Designing a minibinder against a DUF1801 domain-containing protein

The target was a DUF1801 domain-containing protein from Acidobacteriota, or possibly one domain of it.

Target sequence: MKMKKYGSFDEYLADQSPKNRSIIRTLRTFVKRVAPGLRESVKWGNGCWVMGKVPVAYVYSAPKYVQFGFFRGAGLKDPQEILEGTGQYVRHIKVHKASDIDEDAFRALLRQAAR

Starting 94-residue minibinder: MKSKKEKEKELREALGIAAEPLNGFMKDYSDEEKVEELKNQSVEDLRELLSALKGKPVPEEEAKELHKEIQKKSEDEVLEELLEAEEFLEVFFN

This is the structural model for those sequences.
């Protein structure tokens, strides 16, 4: 399996399964509302949000869920302990359906990541 | 004034940082696919990744040096370094 290259977030989104596309579209609307200064991009075969020249957040489309992730997630305050991951930096939340998006908790994380 | 050992340590650390996406959002890839994707990264790709993980723009020279080291190593050598990085983290956090 080879990493696909997409020319835009719209191209990336169109290539995802219908279920994951719906989740990613919801996250896309959420990010635009909460952190309008971030730009949409595609990095490493996945949808990303970028602050200036620095990628901040991403989505990764797995077969049964979407990861909503933060490149510097290990440094975020996460009082509800919803972040997962064992790497030095990257953390994510698994979103199996749109109702898994706790906008208050996700907003608190995204605002920290985008500062 | 960096010794050869200090430079090697910095490059190994940068390789582990560059491998972070493989453990996160590329976890479904086989080891061979992960190594192939790492070797396919451009200098710009590596610079962006290092900048994302460090939270600040990284000098082009740092990304060029990492790219050079990745390309210089065989796929088996890169795989060995990725596995050693994962084993170190596993031992430390288990």
């Amino acid at each position: 399996m080879k990493m696909k290259k997409y020319g835009s977030f719209d191209e990336y989104l169109a290539d995802q399964s219908p279920k994951n596309r719906s989740i990613i579209r919801t996250l896309r609307t959420f990010v635009k509302r909460v952190a309008p200064g971030l730009r949409e991009s595609v990095k490493w075969g996945n949808g990303c949000w970028v602050m200036g020249k620095v990628p901040v957040a991403y989505v990764y489309s797995a077969p049964k869920y979407v990861q909503f992730g933060f490149f510097r997630g290990a440094g975020l305050k996460d009082p509800q302990e919803i972040l997962e991951g064992t790497g030095q930096y990257v953390r994510h939340i698994k979103v199996h359906k749109a109702s898994d998006i706790d906008e208050d908790a996700f907003r608190a994380l995204l605002r920290q990541a985008a500062r | 004034m960096k010794s050869k050992k200090e430079k090697e340590k910095e490059l190994r650390e940068a390789l582990g940082i560059a491998a972070e996406p493989l453990n996160g959002f590329m976890k479904d890839y086989s080891d061979e696919e992960k190594v192939e994707e790492l070797k396919n990264q451009s200098v710009e790709d590596l610079r962006e990744l290092l900048s994302a993980l460090k939270g600040k723009p990284v000098p082009e020279e740092e990304a060029k040096e990492l790219h050079k080291e990745i390309q210089k190593k065989s796929e088996d050598e890169v795989l060995e370094e990725l596995l050693e990085a994962e084993e170190f983290l596993e031992v430390f956090f288990n």

All structures and effects on binding described here came from computational prediction, and none was measured.

The starting binder touched the target in three stretches. In helix 1, Ile17 and Glu20 met the target's Gly87–Val90 loop, while Phe25 lay against target Trp44, Tyr58, Tyr60 and Phe71. The following loop and helix 2 met the target's N-terminus, with Met26 and Glu37 at Met3 and Tyr29 and Glu33 at Met1. In helix 3, Glu48 formed a salt bridge with target Lys43, Leu49 touched Trp44, and Ala52 and Leu53 reached Phe71. Each mutant was compared with the template, meaning the best design up to that point. All edits were in the binder.

1. Asn23→Gly was expected to raise affinity for the target substantially. Neither residue made steady target contact from this position in helix 1, but binder Leu22 now packed against target Met3, and Glu48 against Trp44. Glycine permits more backbone conformations, so it may have let its neighbours settle differently. This mutant became the template.

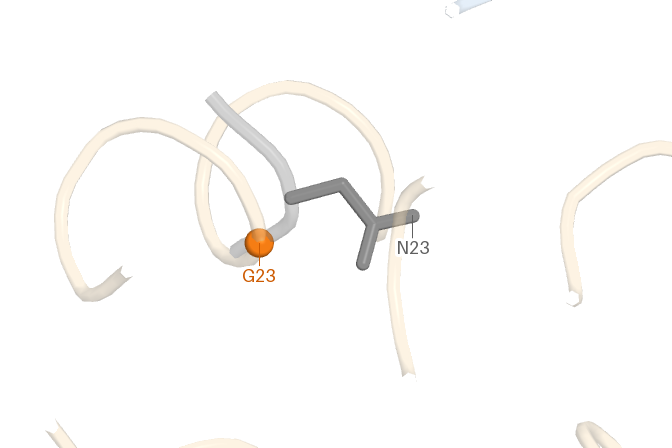
Asn23→Gly, with no target residue near enough to draw; close-ups show the old side chain in gray, the new one in orange and target residues in blue. Only one of the repeated predictions is pictured each time, with dashes for its possible hydrogen bonds; the description keeps to bonds found in a majority of the models.

2. For Ala52→Ile, the model expected binding to fall sharply. Alanine in helix 3 had rested against target Pro55 and Phe71, whereas the mutant could not be placed reliably. A larger, β-branched side chain probably did not fit this close approach. The template kept alanine.

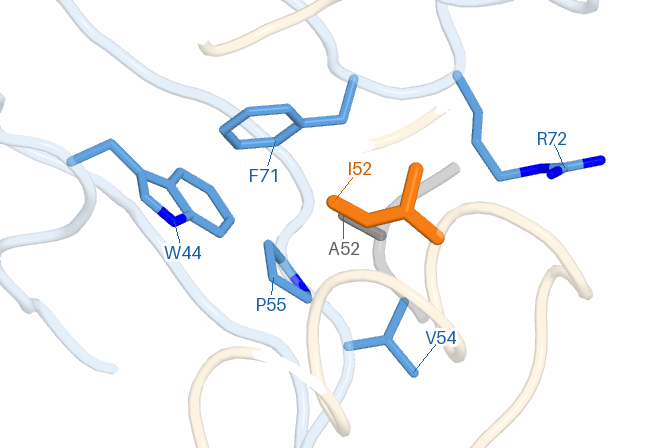
Ala52→Ile beside target Trp44, Val54, Pro55, Phe71 and Arg72.

3. Tyr29→Phe sent predicted binding well above the template's. In the loop after helix 1, tyrosine had touched target Met1, and phenylalanine reached Lys2 as well. Binder Pro21 gained target Phe71 and Val90, while Leu22 moved from Met3 to Trp44. A ring without a hydroxyl may have suited the greasy methionine and the aliphatic part of lysine better. The edit joined Gly23 in the template.

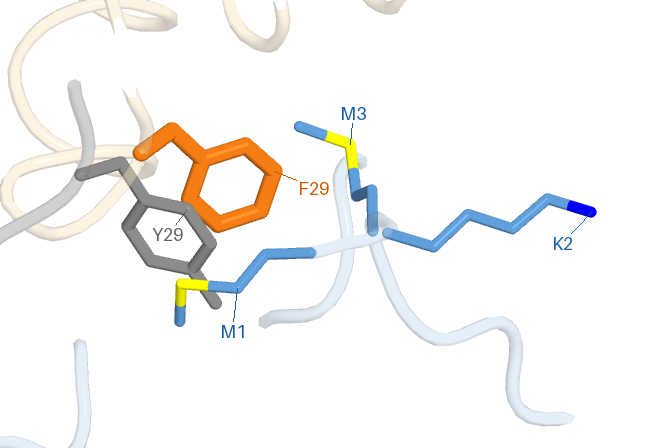
Tyr29→Phe beside target Met1, Lys2 and Met3.

4. Met26→Tyr, in the same loop, greatly weakened predicted binding. Tyrosine kept methionine's contact with target Met3, added Tyr60 and hydrogen-bonded to the Trp44 backbone. However, binder Pro21 lost Phe71 and Val90, and Leu22 lost Trp44. The rigid ring may have made its new contacts at the expense of helix 1. Methionine stayed.

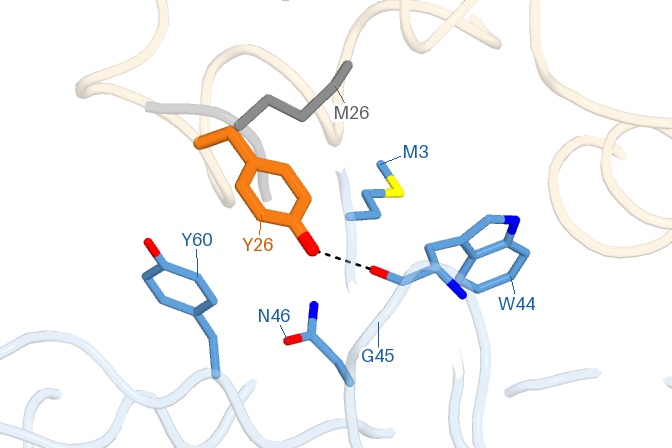
Met26→Tyr with target Met3, Trp44, Gly45, Asn46 and Tyr60.

5. The Leu49→Tyr mutant was predicted to bind less well. Both side chains packed from helix 3 against target Trp44, so the ring found no new partner. Meanwhile binder Leu22 lost Trp44, Pro21 lost Val90 and Asp28 lost Met1, suggesting that the extra bulk disturbed the surrounding fit. Leucine was retained.

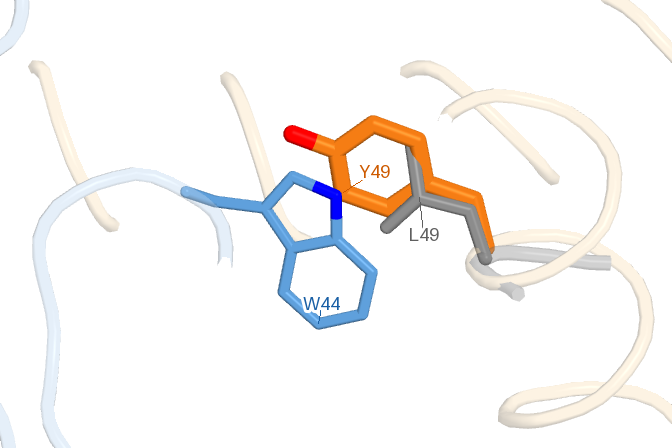
Leu49→Tyr next to target Trp44.

6. Glu37→Asp/Gly55→Gln was expected to lower affinity considerably. Glu37 in helix 2 had packed against target Lys2 and Met3 and hydrogen-bonded to the Met3 backbone, while loop residue Gly55 only grazed Val54 and Arg72. The mutant had no dependable placement. A shorter acid or a less flexible loop could have been responsible, and both edits were dropped.

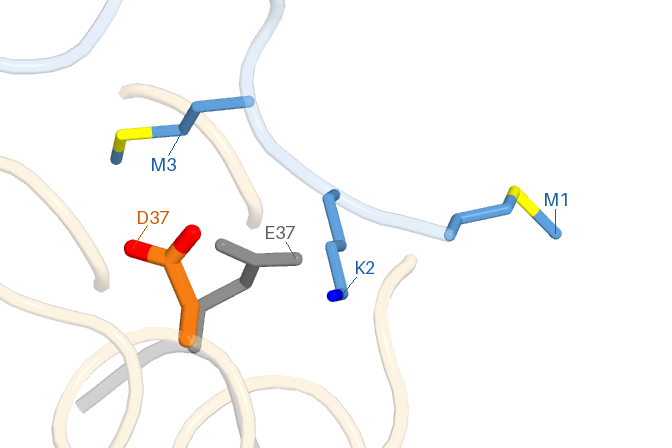
Glu37→Asp near target Met1, Lys2 and Met3.

7. With Phe25→Gly, the model expected a steep fall in binding. The helix 1 phenylalanine had lain among target Trp44, Tyr58 and Phe71, whereas glycine merely brushed Tyr60 and Gln67. Removing the ring presumably left this aromatic patch unfilled and gave up much buried nonpolar surface. The template was unchanged.

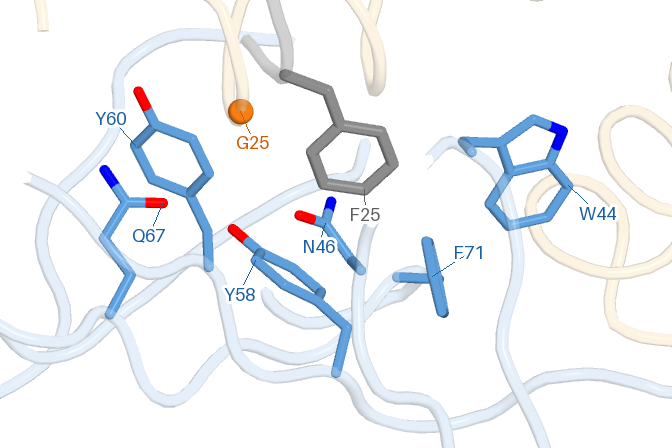
Phe25→Gly with target Trp44, Asn46, Tyr58, Tyr60, Gln67 and Phe71.

8. Phe25→Tyr put predicted binding far below the template's. No reliable complex emerged, although the only addition was a hydroxyl. Among target Trp44, Tyr58 and Phe71, that group may have lacked room or a hydrogen-bonding partner. Together with the glycine mutant, this suggested a site fitted closely to phenylalanine, which stayed.

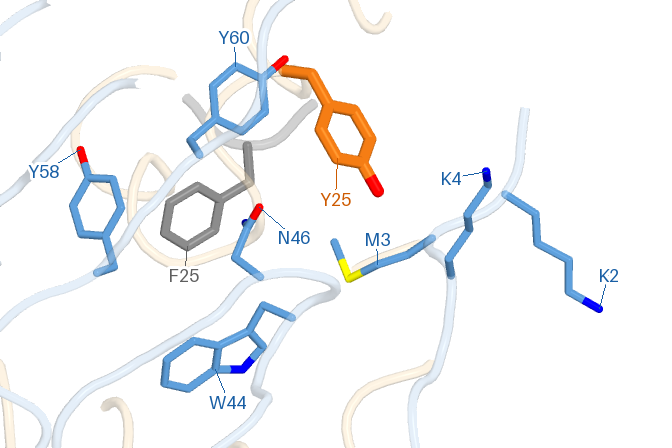
Phe25→Tyr laid onto the template's pose, with target residues including Trp44, Asn46, Tyr58 and Tyr60.

9. Lys27→Asn weakened predicted binding markedly. This loop lysine had only skimmed target Tyr60, Tyr65 and Gln67, and asparagine skimmed Tyr60 alone. Such light contacts did not explain the size of the effect. Binder Pro21, Leu22 and Met26 lost Val90, Trp44 and Met3, respectively, which hinted at an altered loop shape. The edit was discarded.

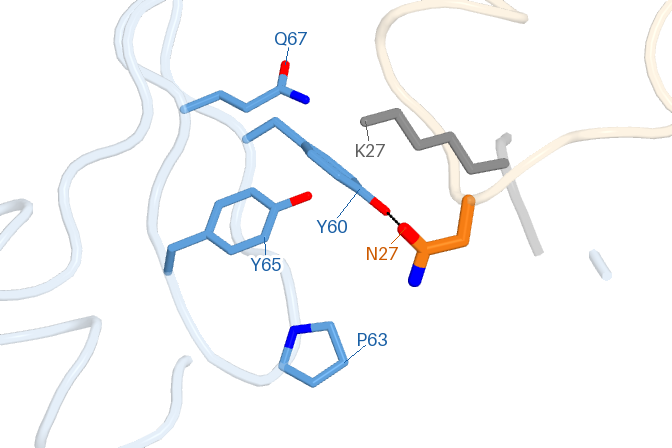
Lys27→Asn near target Tyr60, Pro63, Tyr65 and Gln67.

10. Glu37→Asp/Pro57→Tyr was judged highly detrimental to predicted binding. Pro57, in the loop after helix 3, had packed against target Val54, and Glu37 had held the Met3 backbone. The model could not position the mutant with confidence. Losing proline's rigidity may have mattered, but its effect could not be separated from that of the shortened acid. Neither edit was kept.

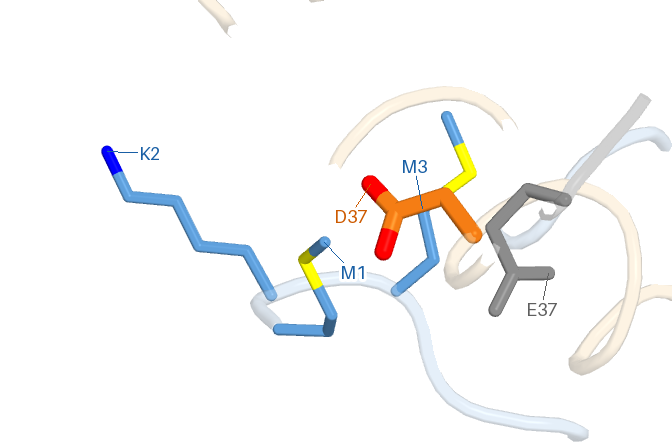
Glu37→Asp beside the target's N-terminal Met1, Lys2 and Met3.

11. Glu33→Phe was expected to reduce affinity greatly. From helix 2, glutamate had both packed against target Met1 and hydrogen-bonded to its backbone. Phenylalanine touched Met1 and Lys2 but could not form that bond, and binder Asp28 lost Met1 while Phe29 lost Lys2. The new ring apparently traded a polar anchor for surface already in use. Glutamate remained.

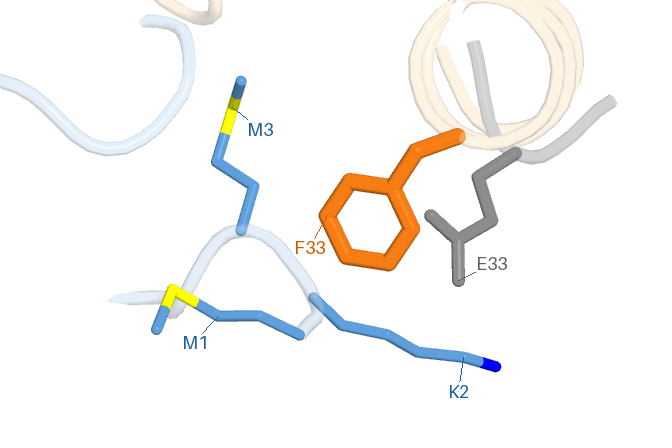
Glu33→Phe with target Met1, Lys2 and Met3.

12. For Asp28→Gln, the model expected binding to drop a long way. Both loop residues touched target Met1, and the only loss was between binder Pro21 and target Phe71. These contacts left the result largely unexplained, though aspartate's charge may have suited the target's lysine-rich N-terminus. The template kept aspartate.

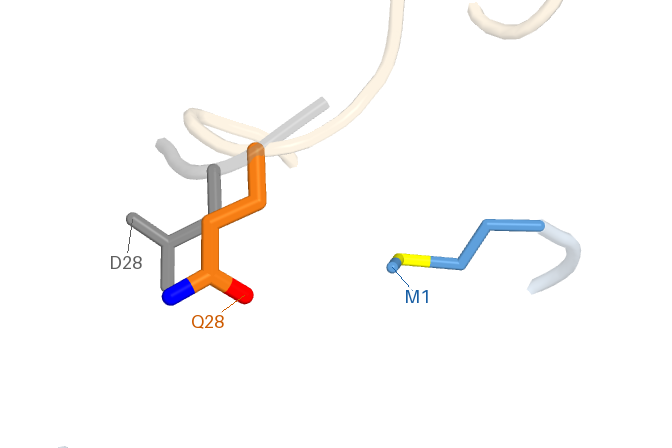
Asp28→Gln next to target Met1.

13. Glu20→Phe/Val91→Leu brought predicted binding far down from the template's. Glu20 in helix 1 had lain along target Gly87–Val90, hydrogen-bonding to the backbones of Gln88, Tyr89 and Val90. Phenylalanine touched only Gly87, and neighbouring Pro21 lost Phe71 and Val90. Position 91, in helix 6, made no lasting target contact with either residue. The lost hydrogen bonds were the likelier cause, though neither edit was tested alone. Both were set aside.

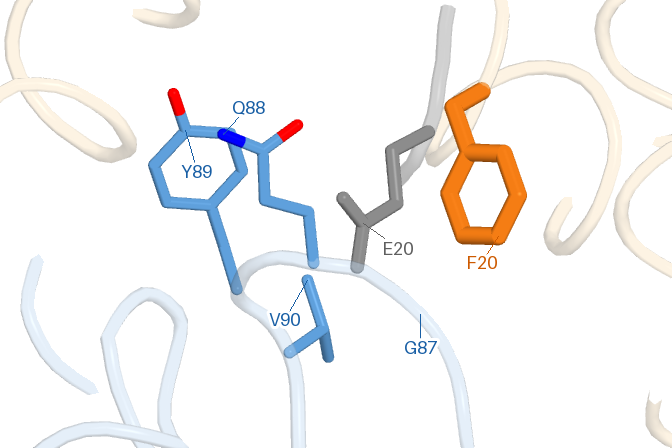
Glu20→Phe against target Gly87, Gln88, Tyr89 and Val90.

14. Met26→Ala/Glu48→Asn severely weakened predicted binding. Alanine gave up the contact with target Met3. Asparagine in helix 3 lost glutamate's salt bridge to Lys43 and its packing against Trp44, touching Lys53 and Val54 instead. The binder shifted, and its Pro21 left Phe71 and Val90 for Trp44. Either a lost nonpolar contact or a lost charge pair could have loosened it. The template stood.

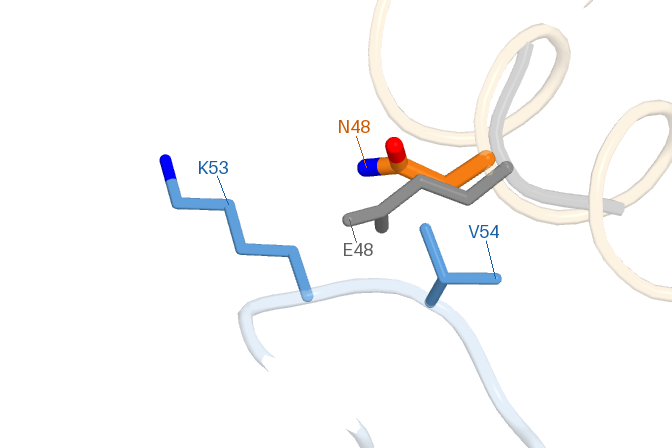
Glu48→Asn near target Lys53 and Val54, with the old binder laid onto the new pose.

15. The predicted verdict on Glu33→Phe/Leu53→Phe was strongly unfavourable. Leu53 in helix 3 had packed against target Phe71 and Tyr89, with its backbone hydrogen-bonded to Arg72, but the mutant found no trustworthy arrangement. Since Glu33→Phe had already fared badly alone, this said little about a ring at position 53. Neither edit went forward.

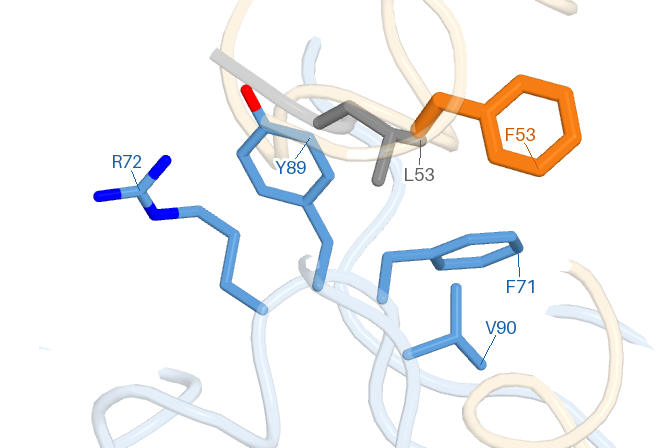
Leu53→Phe laid onto the template's pose, beside target Phe71, Arg72, Tyr89 and Val90.

16. Glu37→Asp alone was expected to lower affinity sharply. Aspartate still touched target Met3 but lost Lys2 and the hydrogen bond to the Met3 backbone. Binder Pro21 and Leu22 also lost contacts. With the charge unchanged and the side chain one methylene shorter, reach appeared to be what mattered. This edit could have accounted for much of the decline in mutants 6 and 10, and glutamate stayed.

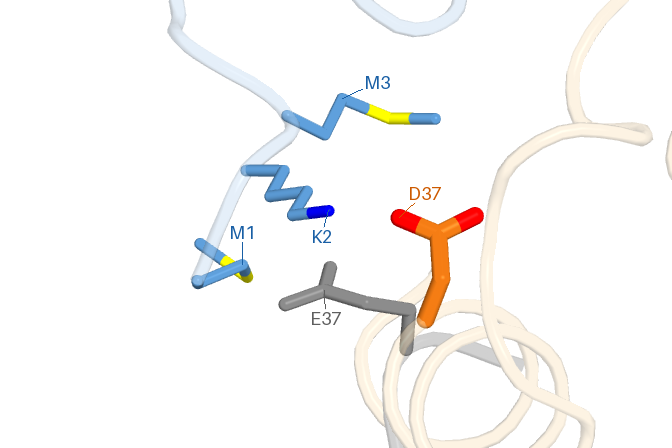
Glu37→Asp with target Met1, Lys2 and Met3.

17. For Leu49→Met/Leu53→Phe, the model expected a large fall in binding. Methionine kept leucine's contact with target Trp44, and phenylalanine added Val90 to the existing Phe71, Tyr89 and Arg72 contacts. However, binder Glu20 lost its packing against Gly87 and Gln88 and its hydrogen bond to the Gln88 backbone. The larger ring may have crowded that loop, although the methionine could also have contributed. Both leucines were retained.

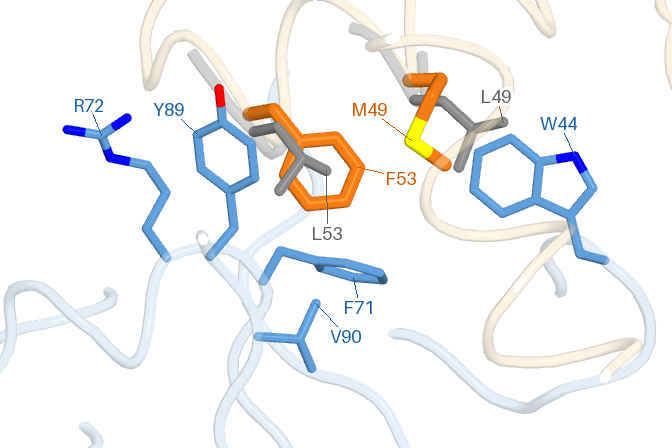
Leu49→Met/Leu53→Phe with target Trp44, Phe71, Arg72, Tyr89 and Val90.

18. Pro21→Asp/Glu33→Asn left predicted binding far under the template's, and the complex could not be modelled with assurance. Pro21 in helix 1 had rested on target Phe71 and Val90, a nonpolar surface ill suited to a carboxylate. Asparagine at 33 may have been too short to hold the Met1 backbone. Either edit could have been the cause, and neither was adopted.

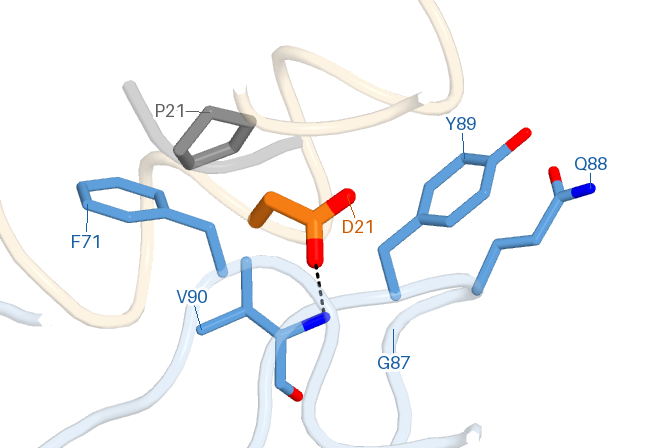
Pro21→Asp near target Phe71 and the Gly87–Val90 loop.

19. Gly24→Thr/Leu53→Ala strengthened predicted binding. In helix 1, glycine had scarcely reached target Tyr60, whereas threonine packed against Tyr58. Alanine lost Phe71 but kept Tyr89 and the backbone hydrogen bond to Arg72. Binder Leu22 gained Met3 and Phe25 gained Asn46, while Ile17 lost Tyr89, Pro21 lost Val90 and Glu37 lost Lys2. Added packing at 24 or reduced bulk at 53 may have helped, but neither was isolated. Both edits entered the template.

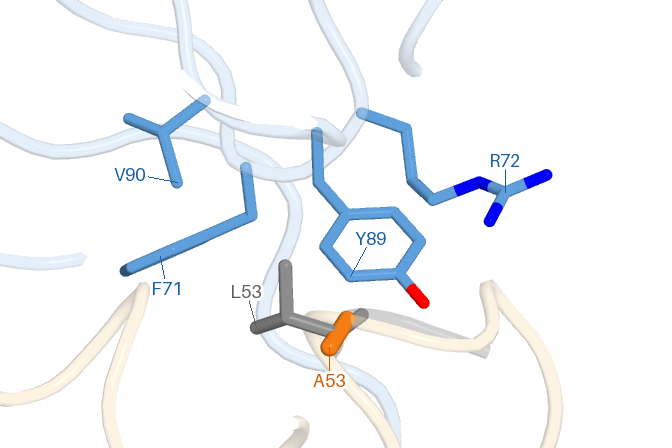
Leu53→Ala beside target Phe71, Arg72, Tyr89 and Val90.

This last mutant was the best design overall, carrying Asn23→Gly/Gly24→Thr/Tyr29→Phe/Leu53→Ala. Its interface was modelled with confidence, and it was predicted to bind far better than the starting design.

Final sequence: MKSKKEKEKELREALGIAAEPLGTFMKDFSDEEKVEELKNQSVEDLRELLSAAKGKPVPEEEAKELHKEIQKKSEDEVLEELLEAEEFLEVFFN

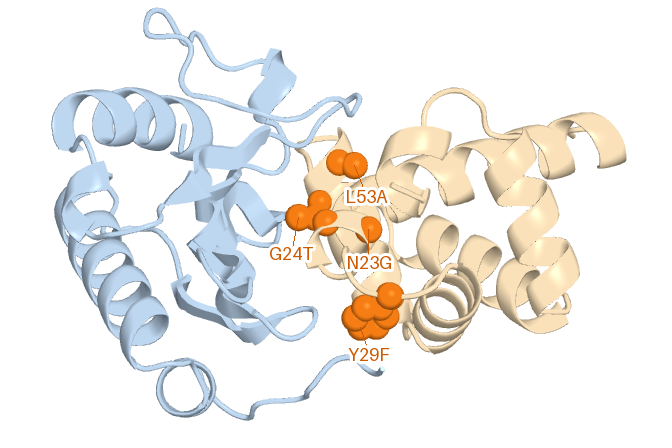
The whole final complex, with the target in pale blue, the binder in pale orange and side chains that differ from the start as orange spheres.

For this target, the predictions favoured a close nonpolar fit held by polar anchors. At the centre, binder Phe25 lay among target Trp44, Tyr58 and Phe71, and neither glycine nor tyrosine could replace it. Around it, Pro21 and a small Ala52 met target Phe71, while Leu22 and Leu49 met Trp44. The target's N-terminal methionines were best served by binder Met26 and Phe29, with Asp28 alongside. Glycine was preferred at 23, lysine at 27, and Thr24 with Ala53 as a pair.

The favoured anchors were binder glutamates. Glu33 and Glu37 hydrogen-bonded to the backbones of target Met1 and Met3, Glu20 bonded to the Gln88–Val90 backbone, and Glu48 paired with Lys43, although the evidence for 20 and 48 came only from double mutants. The predictions argued against shortening these acids or exchanging them for rings, against hydroxyls on the rings at 25 and 29, and against added bulk at 26, 49, 52 and possibly 53. A larger side chain that gained contacts of its own often cost the binder others nearby.